Tuning an antibody Fv against a bacterial ferredoxin

The binder covers a largely greasy helix near the end of a bacterial ferredoxin, along with a neighbouring charged loop. Nothing here is measured: every structure and outcome is computed.

Target: MAYVITDLCTLCGACVEVCSVECIAEGDEQYYINPEKCIDCGSCYEECSSEAIFSEQDLPADKHGFLYENTNFFLKLLFLRHE

Starting design: VH: QVQLQESGPGLVKPSETLSLTCSISGVSLSRQLFSWIRQSPGKGLEWIGYIFPSGETDYNPSLKSRLTISVDTSKNQFSLKITSVTAADTAVYYCASVGLQGDNLVVYWGQGTPVTVSS VL: EIVLTQSPATLSVSPGGRASLSCRASQSVEDLLSWYQQKPGQAPRLVIYGASNRETDISPRFSGSRSGTDFNLTISRMQSGDFAVYFCQQNFDYPLTFGQGTKLEIK

Modelled complex:
Amino acid sequence: MAYVITDLCTLCGACVEVCSVECIAEGDEQYYINPEKCIDCGSCYEECSSEAIFSEQDLPADKHGFLYENTNFFLKLLFLRHE
Amino acid sequence: QVQLQESGPGLVKPSETLSLTCSISGVSLSRQLFSWIRQSPGKGLEWIGYIFPSGETDYNPSLKSRLTISVDTSKNQFSLKITSVTAADTAVYYCASVGLQGDNLVVYWGQGTPVTVSS
Amino acid sequence: EIVLTQSPATLSVSPGGRASLSCRASQSVEDLLSWYQQKPGQAPRLVIYGASNRETDISPRFSGSRSGTDFNLTISRMQSGDFAVYFCQQNFDYPLTFGQGTKLEIK
């Protein structure tokens, strides 16, 4: 299980500073979590003032698409052309 | 352990629809990009398309008008359909998954399934 | 569409030797170039992605490099399992395309 950053993100960057495994990267519209590096510690969730970050278990139904978007960002970053 | 296995008819008549299924085990579908690739003596390896679990697809433009890739999460399967086939669609068809392992890419392929288009 | 031209078509190397395989892109693909290994009767296997990153469990004997639109795969201390056909693939622009392959065979 991992944490997920949603479109509620305001690009403040606080989550990057508290992530001990450095699994968070900045995209054009929001930050994203690499779920394969995430250790499920919750520090990013606690620091996010815009409340954009959820555990997979607590992810609201209307935000379920971001489960895929966080993974897709890293797949595109490593494998496909970055826009 | 991750395994992918293609299945479907090995012989398809011209003008009919080629239909294949890829069954997947050992990975979460929510964290993978899925792909179809084919290989023939005349064209070598040819990328057919991608599908993400979100339903987002990217198709090879040369096939796009005849092509559907879809996923069935309840069965851990994704599928390929190519309509109006000709002899040019004769190939070995592979399914593949692209995922992450830490900071690295990991790619798994099925064994491949030969499809012949013939009267 | 981006064309990938591999050379040579066939390369003969003695066991324990060193192989250098070339892939040239018809336009820039940045670092979005992968190398695949395919043995007879088997599916391709990813060896290198992002021009120089080894796939999980790939021996450090495999090395990828880029100079502009020219990409190389180098295999040192060739072992019996390294003799195969090698394909490059670009992931930069649609359609994603593969090179025609280089057959690496025992001398």

H: and L: mark the binder's heavy and light chains, each numbered sequentially; unprefixed residues belong to the target. Each round starts from, and is compared with, the best design so far.

What's the likely effect of H:P53->A + L:S34->Y? Likely a gain in binding, so both swaps stay. Alanine rests on Y68 as proline did. The serine had no lasting contact, whereas tyrosine lies against F79 and hydrogen-bonds to the L78 and F79 backbone. L:N91 also gains a bond to F79's backbone, and H:R31 reaches T71. These additions plausibly explain the gain.

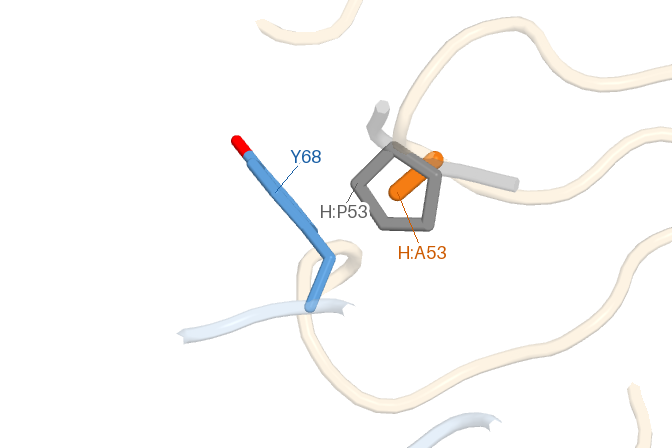
H:P53->A beside Y68, with the old side chain gray, the new one orange and target residues blue. The close-ups each come from a single predicted structure, whose polar contacts are dashed; the text goes by what most predictions agree on, which may be fewer bonds.

What's H:Y50->E + H:L105->I likely to do to binding? Likely nothing, and neither is kept. Glutamate only grazes L80, which tyrosine covered, and L:Y34 loses its bond to L78. Isoleucine keeps leucine's contact with F79 and adds L78, perhaps offsetting those losses.

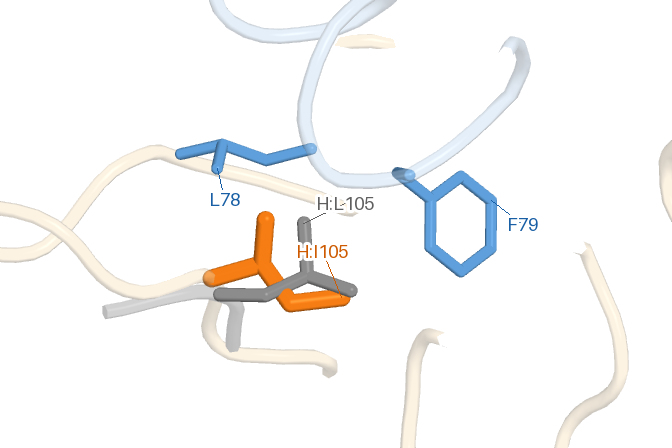
H:L105->I beside L78 and F79.

Is H:A53->S + H:V98->I + H:G102->P + H:D103->E likely to strengthen binding? No, probably neutral, so the design stands. Serine nearly lets go of Y68, while isoleucine stays on F79. Proline, which has no backbone NH, trades glycine's hydrogen bond to N34 for contact with E36. Glutamate preserves the salt bridge to K37.

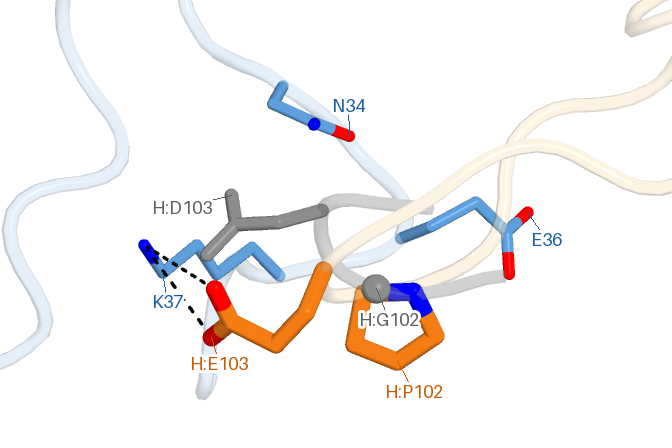
H:G102->P and H:D103->E near N34, E36 and K37.

Would H:L29->I + H:F34->L + L:Y34->G + L:L96->F give a better binder? Yes, a better one is predicted, and all four carry forward. Neither heavy-chain position, old or new, holds a steady target contact. Glycine gives up all of tyrosine's contacts, and L:N91 loses its bond to F79. Phenylalanine takes over from leucine on L80, and H:L105 reaches L78. Better greasy packing may compensate, but the contacts do not clearly explain the gain.

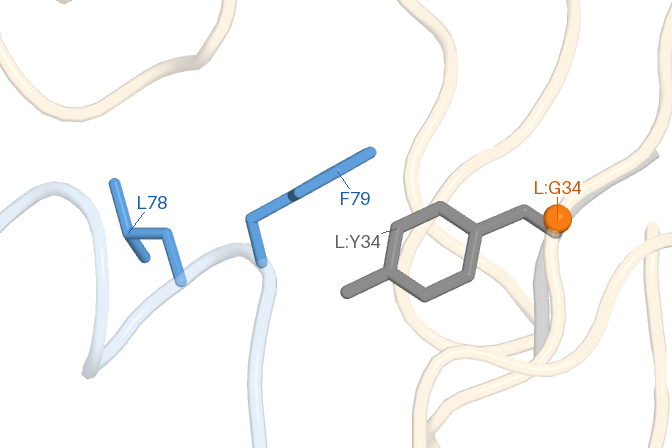
L:Y34->G near L78 and F79.

Keep, cut or indifferent on H:F52->Y + L:L32->F? Cut; predicted binding worsens. In CDR-H2, tyrosine retains N72 and K76 but loses L75. The new light-chain ring adds F79 to leucine's L80 and R81, and L:N91 gains contacts too. However, the H:E56 salt bridge to K76 breaks and H:R31 leaves T71, so the heavy chain's losses may outweigh the light chain's gains.

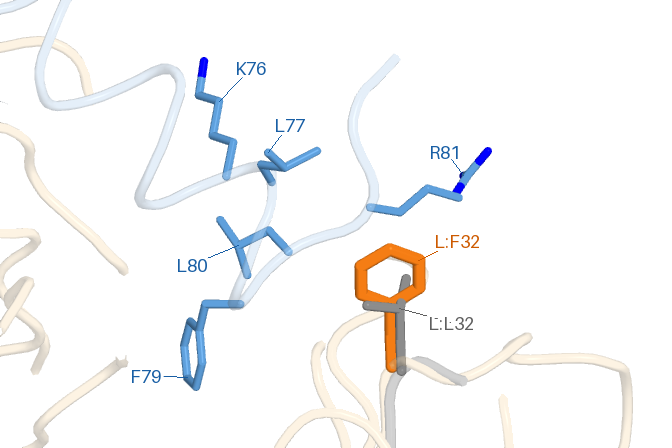
L:L32->F beside F79, L80 and R81.

Briefly, H:V107->A + L:Y94->D and binding? The pair is predicted to improve it and is kept. Neither position has a steady target contact before or after, so the effect is presumably indirect. H:F52 reaches L80, framework residue L:Y49 meets F79, and L:N91 regains its bond to F79's backbone, although H:L33 leaves F79.

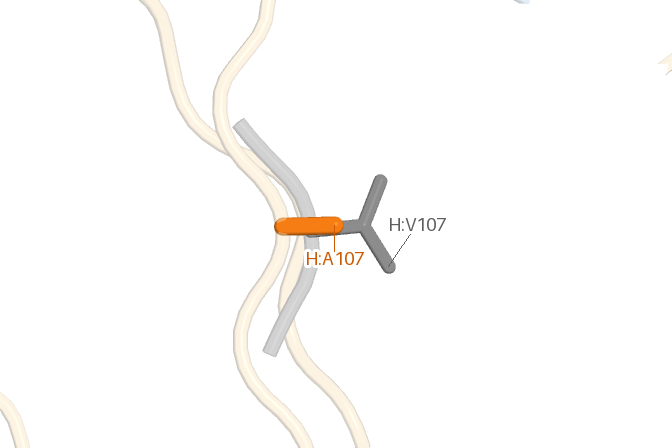
H:V107->A, with no target residue close enough to draw.

What's the likely effect of H:Y50->H + H:L100->F + L:L32->A + L:Y49->E? Likely a large loss in binding, so all are discarded. Histidine stays on L80, and phenylalanine keeps leucine's E36, F74 and L75. But the short alanine loses L80, and glutamate abandons F79. H:F52 also leaves L80, and H:G102 loses its bond to N34. Uncovering the greasy F79 and L80 is a plausible cause.

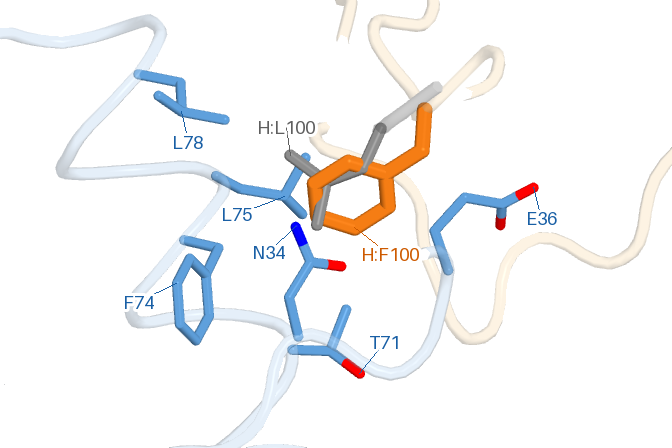
H:L100->F among E36, F74 and L75.

What's H:F52->I + L:D93->E likely to do to binding? Likely diminish it sharply, and the pair is dropped. Phenylalanine spanned N72, L75, K76 and L80; isoleucine reaches only N72. Either acid merely brushes R81, while L:Y49's contact and L:N91's bond with F79 disappear. Losing the broad ring looks the likelier culprit.

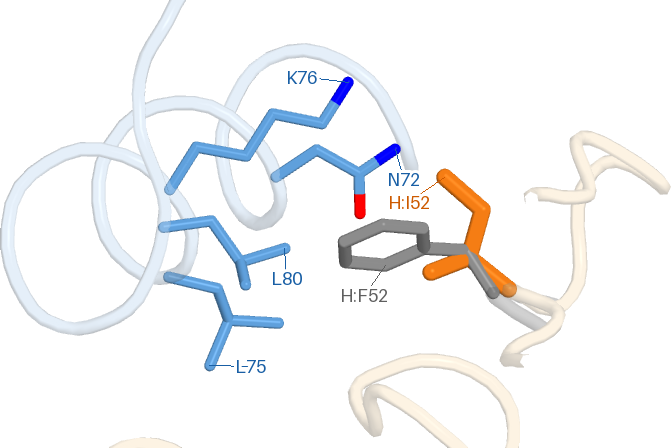
H:F52->I near N72, L75, K76 and L80.

Is H:R31->K + H:L33->Y + H:F52->W + H:D103->T likely to strengthen binding? No, it probably weakens it greatly, and none is kept. Lysine retains E36 and T71 but loses arginine's P35 contact and E56 salt bridge. Uncharged threonine touches K37 without bridging to it. Tyrosine adds F79 to L80, but tryptophan misses L80, and L:Y49 leaves F79. The two lost charge pairs may well contribute.

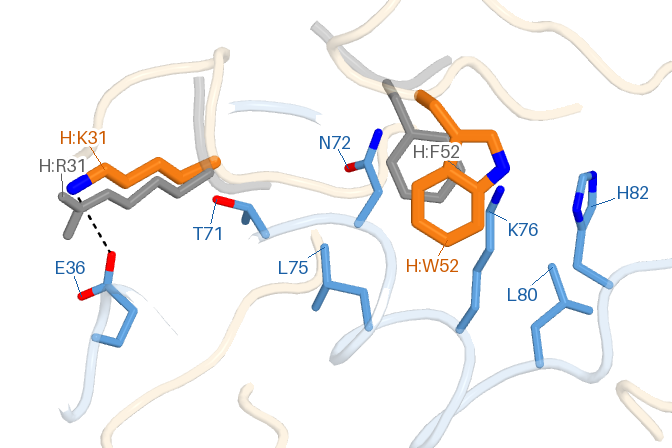
H:R31->K and H:F52->W near E36, T71, N72, L75 and K76.

Would H:R31->L + H:Y50->D + H:D103->T + L:F96->W give a better binder? No, a far worse one is predicted, so the design stands. Leucine keeps only T71, forfeiting the salt bridges to E36 and E56, and threonine forfeits the one to K37. Aspartate and tryptophan both lose L80, as does H:F52. Charge pairing and greasy packing thus suffer together.

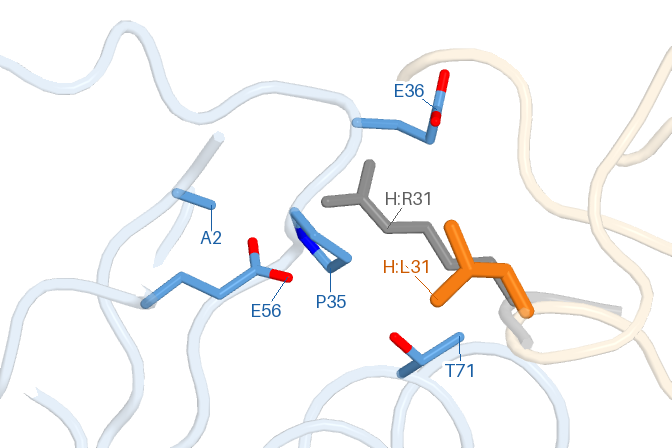
H:R31->L near P35, E36, E56 and T71.

Keep, cut or indifferent on H:Y50->W + H:A53->V + H:L100->N + L:F96->I? Cut; predicted binding worsens severely. Tryptophan still meets L80 and valine Y68. Asparagine holds E36 and L75 but loses F74, its polar amide probably a poor match for that greasy face. Isoleucine hardly reaches L80, H:F52 leaves it, and the bond from H:G102 to N34 goes.

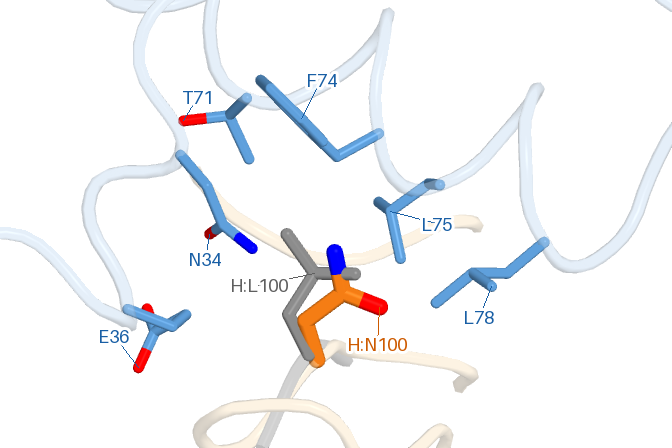
H:L100->N among E36, F74 and L75.

Briefly, H:L33->N + H:S54->A + H:E56->W + H:L100->F and binding? They are predicted to impair it badly and are discarded. The original residues touched L80, Y68, K76 and the patch around F74, respectively. The variant cannot be placed reliably on the target, so its contacts are unknown, although tryptophan could not replace glutamate's salt bridge to K76.

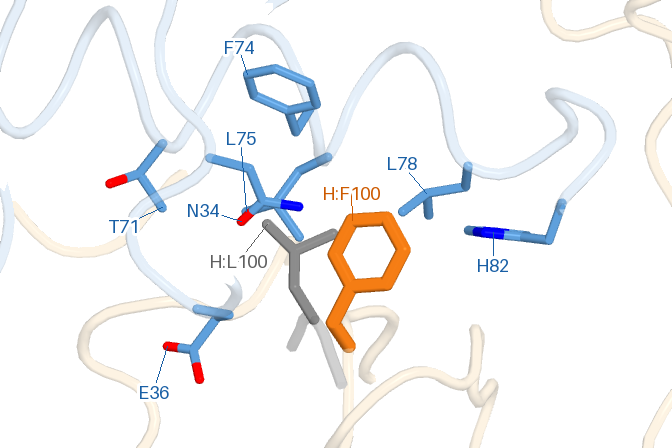
H:L100->F near E36, F74 and L75.

What's the likely effect of H:A53->Y + H:L105->I? Likely a large loss in binding, so neither stays. Isoleucine covers L78 and F79 just as leucine does. Tyrosine gives up alanine's contact with Y68 and only skims E56 and L67, while H:S54 leaves Y68 and H:R31 leaves T71. Since the isoleucine featured in an earlier neutral round, the bulky tyrosine is the stronger suspect.

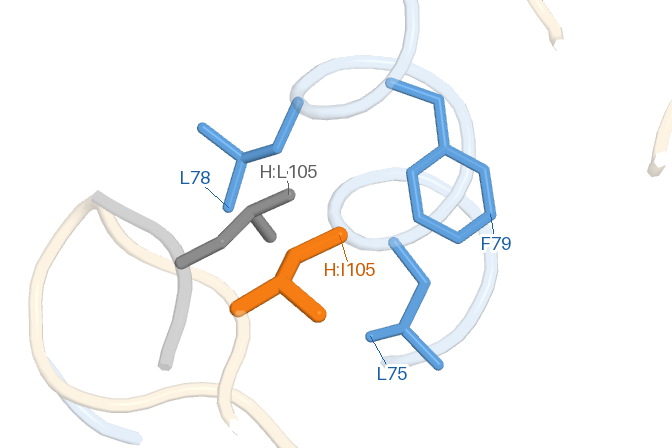
H:L105->I near L75, L78 and F79.

What's H:L100->V + H:G102->P + L:Y49->W + L:F96->L likely to do to binding? Likely diminish it greatly, and all are dropped. The shorter valine keeps F74 and L75 but loses E36. Proline touches E36 and K37 at the cost of the N34 bond. Tryptophan sits on L78 instead of F79, leucine scarcely meets L80, and H:F52 leaves L80. Proline appeared in a neutral round, so thinner cover of F79 and L80 may matter more.

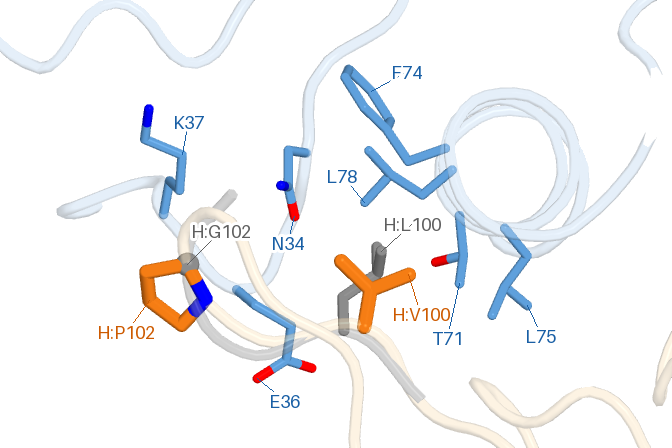
H:L100->V and H:G102->P near N34, E36, K37, F74 and L75.

Is H:L33->F + H:F52->P + H:E56->L + H:L100->F likely to strengthen binding? No, it probably weakens it drastically, and none is kept. No trustworthy bound arrangement emerges, so new contacts cannot be read. The swaps remove the ring spanning N72, L75, K76 and L80 and the acid paired with K76, and alter the leucines on L80 and F74; any could be responsible.

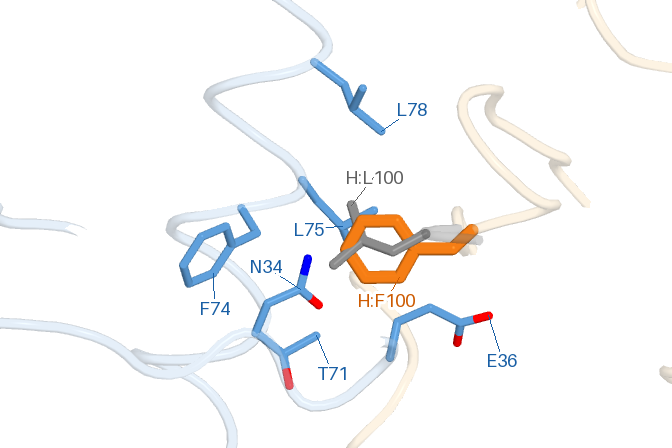
H:L100->F beside E36, F74 and L75.

The best design overall comes from round six, with a confidently modelled interface and predicted binding far better than at the start. Its net changes are H:L29->I + H:F34->L + H:P53->A + H:V107->A + L:S34->G + L:Y94->D + L:L96->F.

Final design: VH: QVQLQESGPGLVKPSETLSLTCSISGVSISRQLLSWIRQSPGKGLEWIGYIFASGETDYNPSLKSRLTISVDTSKNQFSLKITSVTAADTAVYYCASVGLQGDNLVAYWGQGTPVTVSS VL: EIVLTQSPATLSVSPGGRASLSCRASQSVEDLLGWYQQKPGQAPRLVIYGASNRETDISPRFSGSRSGTDFNLTISRMQSGDFAVYFCQQNFDDPFTFGQGTKLEIK

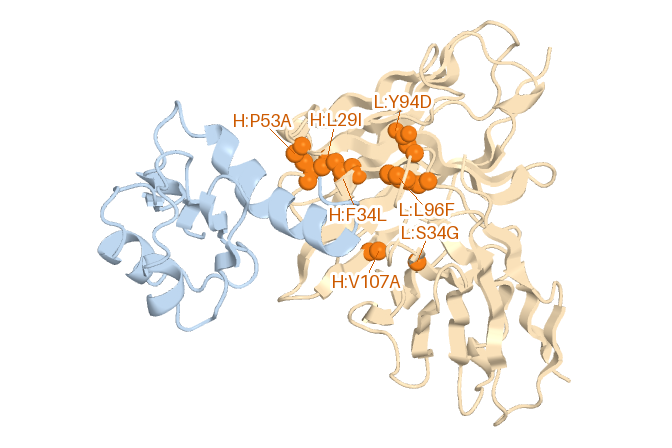
The final complex, with the target pale blue, the binder pale orange and side chains that differ from the start as orange spheres.

What does this target want? The predictions favor greasy cover for the helix and its tail: phenylalanine at H:52 across N72, L75, K76 and L80, leucine at H:100 on F74 and L75, and an aliphatic side chain at H:105 on L78 and F79. L:Y49 and L:N91 hold F79, while L:F96, L:L32, H:L33 and H:Y50 surround L80. Around that core they favor complementary charges: arginine at H:31 for E36 and E56, and acids at H:56 for K76 and H:103 for K37. A small residue suits H:53 beside Y68.

The predictions argue against replacing H:F52 or H:L100, placing a large ring at H:53, breaking the salt bridges, or leaving L80 thinly covered. Because swaps always came in groups, these preferences remain inferences.